Nanobody variants against Ras suppressor protein 1

The target was Ras suppressor protein 1 (UniProt Q01730): SKSLKKLVEESREKNQPEVDMSDRGISSMLDVNGLFSLAHITQLVLSHNKLTTVPPNVAELKNLEVLNFFNNQIEELPTQISSLQKLKHLNLGMNRLNTLPRGFGSSRLLEVLELTYNNLNEHSLPGNFFYLTTLRALYLSDNDFEILPPDIGKLTKLQILSLRDNDLISLPKEIGELTQLKELHIQGNRLTVLPPELGNLDLTGQKQVFKAENNPWVTPIADQFQLGVSHVFEYIRSETYKYLYGRHMQANPEPPKKNNDKSKKISRKPLAAKNK

The starting nanobody, numbered sequentially along its chain: QGQLVESGGGLVQPGGSLRLSCADAGMTFDLYAMAWYRQAPGKERELVARITHSGRTRYADSVKGRFTISRDNAKSTLYLQMNSLKPEDTAMYYCAATLENEPKDLPSEYDYWGQGTRVTVSA

This is the structural model for those sequences.
């Protein structure tokens, strides 16, 4: 592979729009000489490195459409990340984030946000997070969410929502406002019931995905899952279920116990264990 | 739900060509990174080629210069053009897709798989 210096020089000289610096042991973007002078680039890949922070200088890469920090050790992001006005795809999966910066929702074109394998919860999201109304895909899998904020309903262009392997005890009724949703992944949570409003969505067809296994569903719902996803949706639309749901929420039962053993999270597996 | 369907496999003489196709039957295709894997009898599934949503490609050393991966997002189809085929290319070929845009070579990084299409290269 080429040295980092050569990659930067070649991009500058040949006006190459895409730079891949993955798997280079990079501990700081500031150590990559000339990186921030590459104002022409539209894609920057820094996956599988050792970054712990992202410097404000990232905002100098004003033409970025794709920015990939997958599998680093990033603990915080600069507020300037939201000034990347052309950014469409941001991958922050498999990092150490426990918060997102104030103003994060100001990214006007963001379509895909990958946050899988972090330490986020519902309090980690800044006040304007749900202004990301251009999002088509939101990946929050393998985090510590116990609830999904009702403002999720504002993300009306969302086609994929993944909440796999969190600690969710409920879904808000506003999930039913996501009328463009084609994939919903809620497996591996502490969910016992589904809001009836989920029934407003068409997630049972050939072009849709609904994954909900590994939840402590109440028996009436568990029975429907055994028959198939279409039966689950037919059931949650019924008046019988609406009464069950109302009584369940009124009773406010103690949520099923959490699994506190984080050694089982997929984010703990070394992704490079079988790479050549 | 969410199914990839491969086609285009078959029997071919050494030095021949085949074009594999993989149709998306249930995904928002343009949001996924895609790959071709293959598995010969008695061997582990191995990466042949992968392509990001933006068109960046990577190839296994054994196929560089002979195989070309491409995608047509408007048709929701992934392709593998295989030229100068050799007997060692004989395998079941699988289409795969993942939500991660820059996956490495591990099959476990892919969320969706097709059923496979067989390619046989025999003298």
């Amino acid at each position: 592979s080429k040295s980092l210096k050569k990659l930067v020089e070649e991009s500058r000289e040949k006006n190459q729009p895409e730079v891949d610096m993955s798997d280079r042991g990079i501990s700081s973007m500031l150590d990559v000489n000339g990186l921030f002078s590459l104002a022409h680039i539209t894609q920057l890949v820094l996956s599988h490195n050792k970054l712990t922070t992202v410097p404000p200088n990232v905002a100098e890469l004003k033409n970025l459409e794709v920015l990939n920090f997958f599998n680093n050790q990033i603990e915080e992001l600069p507020t300037q990340i939201s000034s990347l006005q052309k950014l469409k795809h941001l991958n922050l999966g498999m990092n150490r984030l426990n918060t997102l910066p104030r103003g994060f929702g100001s990214s006007r074109l963001l379509e895909v946000l990958e946050l899988t394998y972090n330490n986020l919860n519902e309090h980690s999201l800044p006040g304007n997070f749900f202004y990301l109304t251009t999002l088509r895909a939101l990946y929050l899998s393998d985090n510590d969410f116990e609830i999904l904020p009702p403002d999720i309903g504002k993300l009306t262009k969302l086609q994929i929502l993944s909440l796999r392997d969190n600690d969710l005890i409920s879904l808000p009724k506003e999930i039913g406002e996501l009328t463009q949703l084609k994939e919903l992944h809620i497996q591996g949570n502490r969910l016992t019931v589904l809001p009836p409003e989920l029934g407003n969505l068409d997630l049972t067809g050939q072009k849709q995905v609904f994954k909900a296994e590994n939840n402590p569903w109440v028996t009436p719902i568990a029975d429907q899952f055994q028959l198939g996803v279409s039966h689950v949706f037919e059931y949650i639309r019924s008046e019988t279920y609406k009464y069950l749901y109302g009584r369940h929420m009124q009773a406010n039962p103690e949520p099923p116990k959490k699994n506190n053993d984080k050694s089982k999270k997929i984010s703990r597996k070394p992704l490079a264990a079988k790479n050549k | 739900q969410g199914q990839l369907v491969e086609s285009g496999g078959g029997l071919v003489q050494p030095g021949g060509s085949l074009r594999l196709s993989c149709a998306d039957a249930g995904m928002t295709f343009d949001l996924y990174a895609m790959a071709w894997y293959r598995q010969a009898p008695g061997k582990e599934r191995e990466l042949v080629a992968r392509i990001t949503h933006s068109g960046r490609t990577r190839y296994a050393d054994s196929v560089k210069g002979r195989f070309t991966i491409s995608r047509d997002n408007a048709k929701s189809t992934l392709y593998l053009q295989m030229n100068s085929l050799k007997p060692e290319d004989t395998a079941m070929y699988y289409c795969a897709a993942t939500l991660e845009n820059e996956p490495k070579d591990l099959p476990s990084e892919y969320d969706y798989w097709g059923q496979g299409t067989r390619v046989t290269v025999s003298a």

All structures and binding changes here were computed, not measured.

Step 1 changed leucine 31 to valine in the binder's CDR1, where the leucine rested against the target's Arg136, Ala137 and Ile160. Given this mutation, the binder was predicted to bind worse, and the starting design was kept. No reliable pose emerged, but valine is shorter and branches nearer the backbone, so it probably could not reach across the same patch.

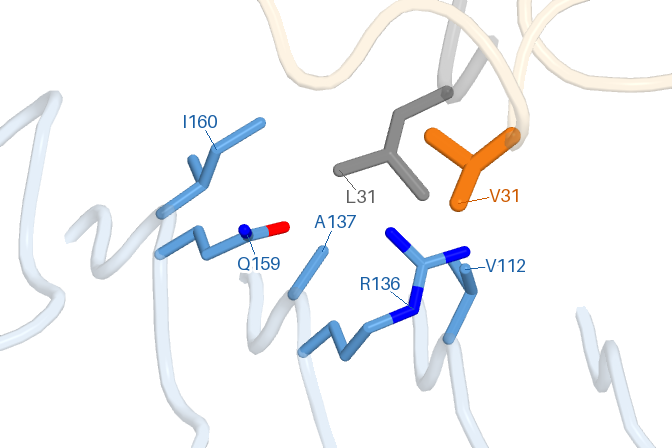
Leucine 31 to valine near target Arg136, Ala137 and Ile160, with the old side chain gray, the new one orange and target residues blue. Here and below, any dashes link polar atoms that lie close in one sampled model; the text goes by what most predictions agree on, which may be fewer bonds.

Step 2 changed asparagine 101 to valine in CDR3, where the asparagine only grazed the target's Asn91. Predicted affinity afterward was greatly reduced, so the asparagine stayed. The variant could not be placed with confidence. One possible explanation is that valine offered no hydrogen bonding to a polar part of the target.

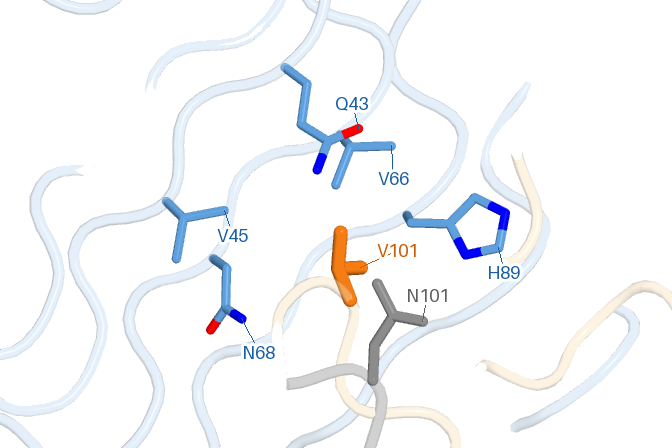
Asparagine 101 to valine, with target Val66, Asn68 and His89.

Step 3 changed leucine 106 to threonine in CDR3, where the leucine brushed the target's Asn275. As a result, modelled affinity was neither appreciably gained nor lost, and the mutation was not carried forward. Thr106 made no consistent contact, and a few contacts shifted elsewhere, with binder Met27 meeting target Lys207 and binder Leu99 leaving target Tyr139. Position 106 seemed too peripheral to matter much.

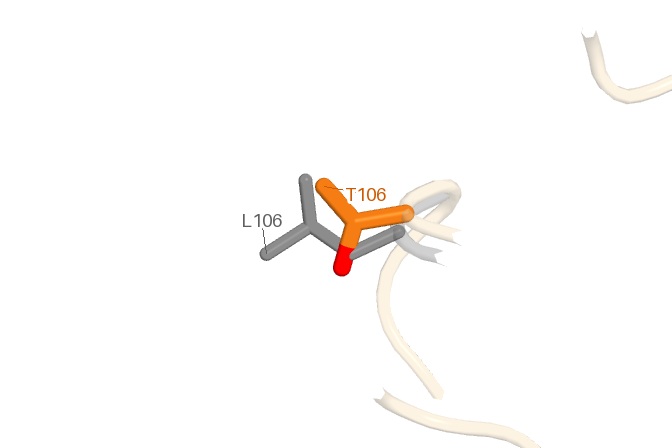
Leucine 106 to threonine, with the old binder overlaid on the new pose and no target residue near enough to draw.

Step 4 changed asparagine 101 to threonine, again replacing the light touch on the target's Asn91. This rendered the binder more potent in the prediction, making it the best design so far. Thr101 hydrogen-bonded to the target's Asn91 and Glu114 and also sat against Glu114. Threonine has nearly the shape of valine, with a hydroxyl in place of one methyl, so their opposite outcomes suggested that the hydroxyl was what this site rewarded.

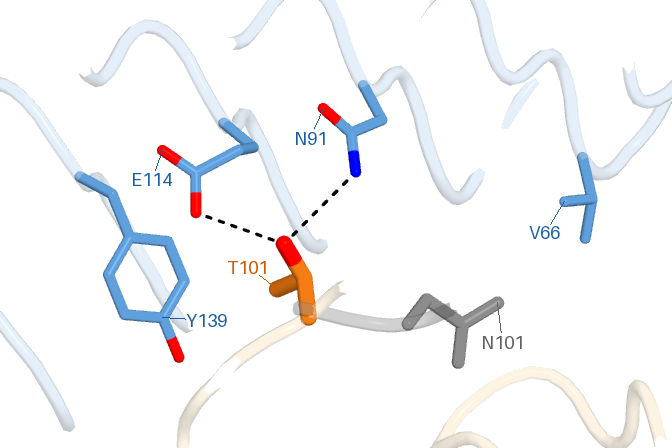
Asparagine 101 to threonine, with target Asn91 and Glu114.

Step 5 changed tyrosine 32 to phenylalanine in CDR1, where the tyrosine hydrogen-bonded to the target's Glu183. With this mutation the binder was expected to bind far worse, and the tyrosine was retained. There was no trustworthy pose to inspect. Because phenylalanine keeps the ring and lacks only the hydroxyl, the bond to that carboxylate was probably an important anchor.

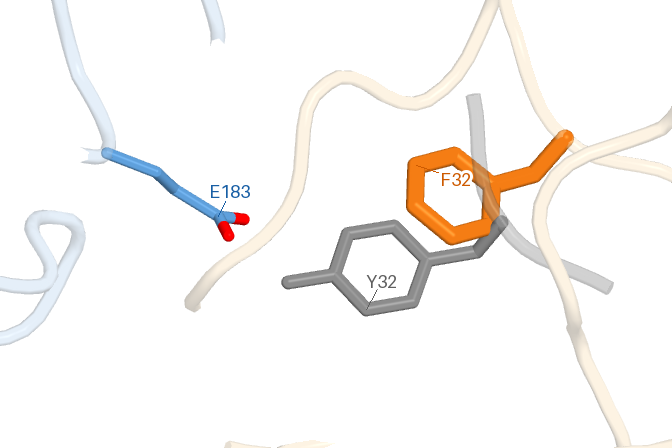
Tyrosine 32 to phenylalanine, with target Glu183.

Step 6 combined threonine 28 to glutamate in CDR1, arginine 58 to glycine in CDR2 and threonine 101 to lysine in CDR3. Thr28 had leaned on the target's Gln159, Arg58 had sat near the like charge of target Lys274, and Thr101 had bonded to target Asn91 and Glu114. Computed affinity after these mutations was sharply reduced, and all were dropped. The pose was too uncertain to read. A long lysine may have fitted poorly where threonine had bonded, but no single mutation could be blamed.

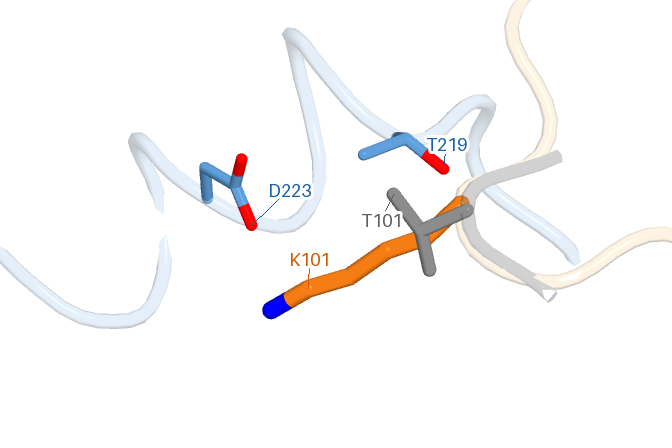
Threonine 101 to lysine, with target Thr219 and Asp223 and the old binder overlaid on the new pose.

Step 7 changed threonine 28 to asparagine, altering only the binder residue that lay against the target's Gln159. Much predicted affinity was lost as a result, so the threonine stayed. No dependable pose was found, and the old contact hardly explained so large an effect. Threonine's branched side chain may have helped to shape CDR1.

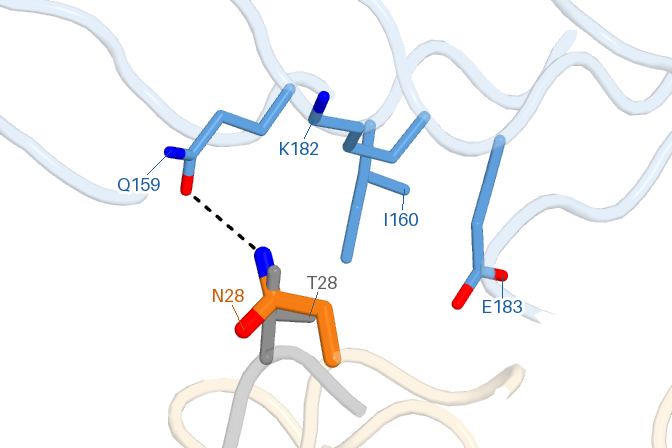
Threonine 28 to asparagine, with target Gln159 and Lys182.

Step 8 combined histidine 53 to tryptophan and arginine 56 to phenylalanine, both in CDR2, with threonine 101 to histidine. His53 had hydrogen-bonded to the target's His89 and pressed against it and Val112. Arg56 had formed a salt bridge with target Asp20 and touched Val45, while Thr101 had bonded to target Asn91 and Glu114. The set rendered the binder less potent in the prediction and was discarded.

Trp53 still covered target His89 and Val112, without the hydrogen bond, and Phe56 lay on target Gln43 and Val45, without the salt bridge. His101 bonded to target Glu114 and reached Phe70, Thr116 and Tyr117, while the binder's neighboring Glu102 lost its bond to target Asn68. The added ring contacts perhaps failed to repay the lost polar ones, though the mutations could not be judged separately.

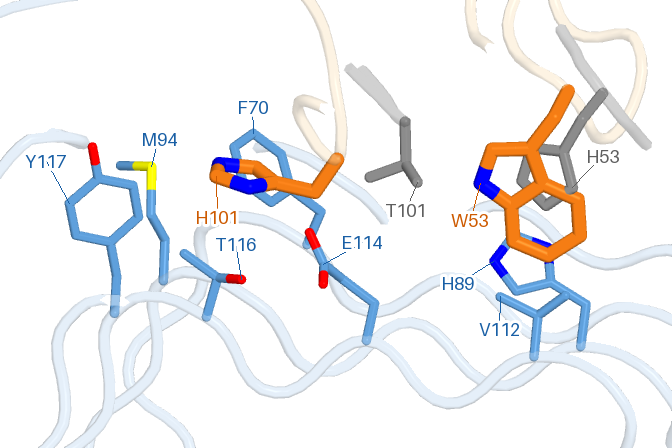
Threonine 101 to histidine and histidine 53 to tryptophan, with target Phe70, His89, Val112 and Glu114.

Step 9 paired glycine 26 to glutamate in CDR1 with histidine 53 to phenylalanine. Gly26 had skimmed the target's Lys207, and His53 had bonded to target His89 while touching Val112. Given this pair, the binder was predicted to bind worse, and neither was kept. Glu26 settled against target Lys207, and Phe53 retained the ring contacts but not the hydrogen bond. The cost could have come from losing either the ring's polar group or glycine's backbone freedom.

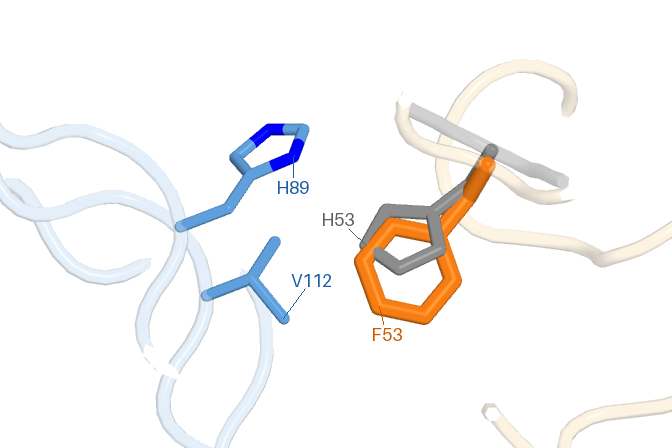
Histidine 53 to phenylalanine, with target His89 and Val112.

Step 10 combined histidine 53 to tyrosine with glutamate 100 to arginine and lysine 104 to glutamate in CDR3. His53 had contacted the target's His89 and Val112, whereas Glu100 and Lys104 had no steady partners. Predicted affinity afterward was greatly improved, and this became the best design so far. Tyr53 lay against the same target pair, Arg100 had no consistent contact, and Glu104 just reached target His48 and Leu271. These contacts did not explain the size of the gain, which might have come from the new ring, the rearranged CDR3 charges or both.

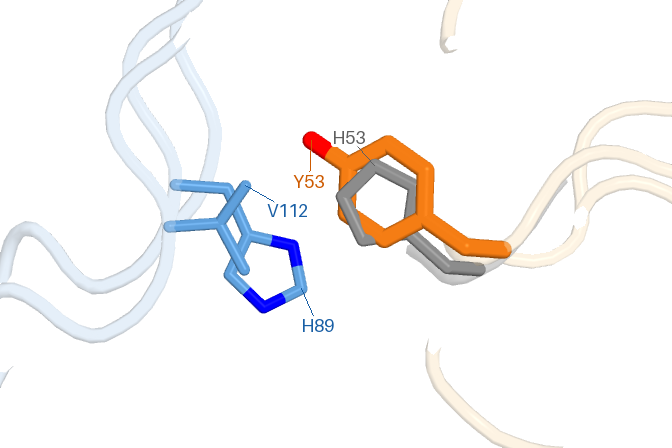
Histidine 53 to tyrosine, with target His89 and Val112.

Step 11 changed tyrosine 53 to glutamine, replacing the ring that sat on the target's His89 and Val112. A large amount of modelled affinity was lost, and the tyrosine stayed. Gln53 scarcely met target His89, and binder Thr101 lost its hydrogen bond to target Glu114. Polarity alone seemed insufficient here, probably because a flexible amide could not replace the broad face of a ring.

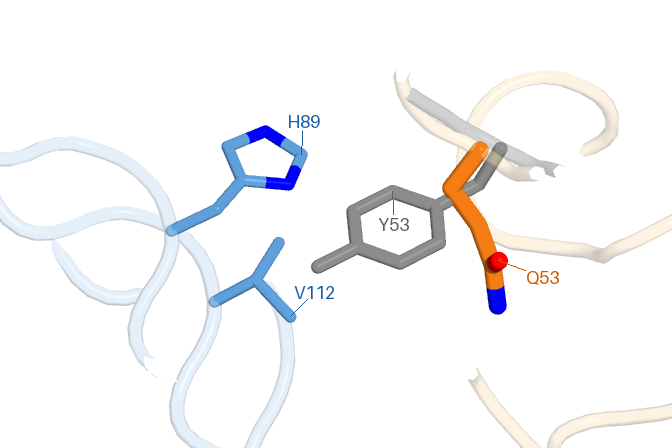
Tyrosine 53 to glutamine, with target His89 and Val112.

Step 12 changed glutamate 102 to glutamine in CDR3, where the glutamate hydrogen-bonded to the target's Asn68 and rested on Phe70. This rendered the binder far less potent in the prediction and was not kept. The pose shifted, leaving Gln102 against target Val45 and Asn68 without the bond, and the binder's Tyr53, Arg56 and Leu99 lost contact with target Val112, Val45 and Ile160, respectively. Since the two side chains are similar in size, the carboxylate, a stronger hydrogen bond acceptor, probably helped hold the binder in position.

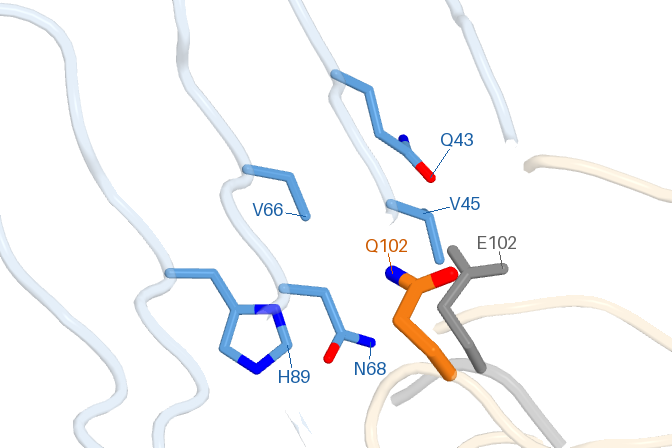
Glutamate 102 to glutamine, with target Val45 and Asn68 and the old binder overlaid on the new pose.

Step 13 combined leucine 31 to histidine, arginine 100 to glutamate and glutamate 104 to lysine. Leu31 had covered the target's Arg136, Ala137 and Ile160, Arg100 had lacked a steady partner, and Glu104 had grazed target His48 and Leu271. With these mutations the binder was expected to bind far worse, and they were dropped. No convincing pose remained. Histidine may have suited the leucine's patch poorly, but restoring the original CDR3 charges could also have contributed.

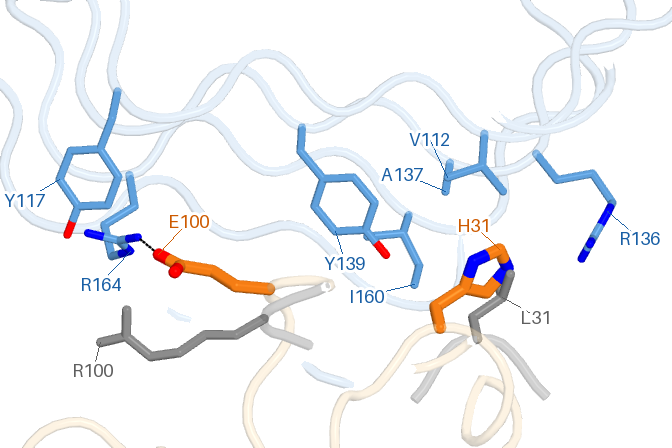
Leucine 31 to histidine and arginine 100 to glutamate, with target Arg136, Ala137, Tyr139 and Ile160.

Step 14 changed serine 54 to glutamine in CDR2, where the serine made only glancing contact with the target's Gln43 and His89. Predicted affinity was gained as a result, and the mutation was kept. Gln54 lay against target Val66 and His89, and binder Tyr53 gained a hydrogen bond to His89. The longer side chain probably filled space that serine could not and steadied the neighboring ring.

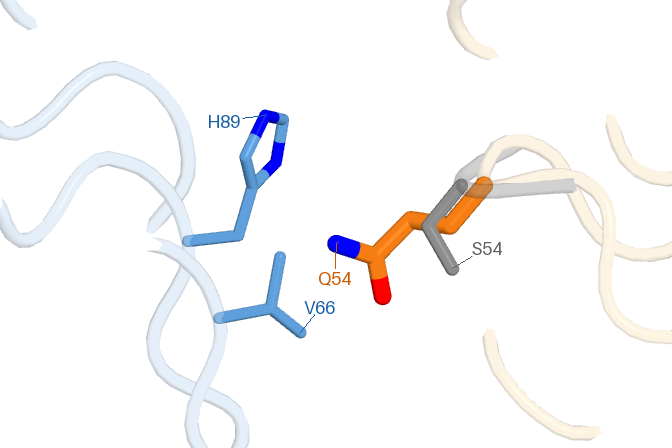
Serine 54 to glutamine, with target Val66 and His89.

The design from step 14 ranked best overall and was predicted to bind far better than the start. It carried Tyr53, Gln54, Arg100, Thr101 and Glu104: QGQLVESGGGLVQPGGSLRLSCADAGMTFDLYAMAWYRQAPGKERELVARITYQGRTRYADSVKGRFTISRDNAKSTLYLQMNSLKPEDTAMYYCAATLRTEPEDLPSEYDYWGQGTRVTVSA

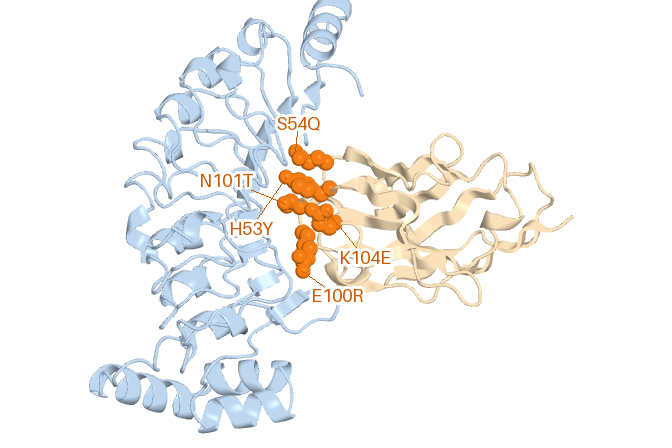
The final complex, with the target pale blue, the binder pale orange and side chains that differ from the start as orange spheres.

Taken together, the predictions favored a binder that used all three loops. In CDR1 they preferred threonine at 28, leucine at 31 against target Arg136 and Ile160, and a tyrosine hydroxyl at 32 for target Glu183. In CDR2 they favored a ring with a polar group at 53 and glutamine at 54, both against target His89. In CDR3 they favored a small hydroxyl side chain at 101 beside target Asn91 and Glu114, and a carboxylate at 102 for target Asn68.

The best design also kept salt bridges from Asp30 to target Arg136 and from Arg56 to target Asp20, with Leu99 against target Ile160 and His185, although none of these was varied alone. The separate value of Arg100 and Glu104 stayed uncertain, especially as Arg100 ended up beside the like charge of target Arg268. The predictions argued against shortening Leu31, removing the hydroxyl at 32, placing valine at 101, giving up the ring at 53 or neutralizing Glu102, however conservative some of those swaps looked.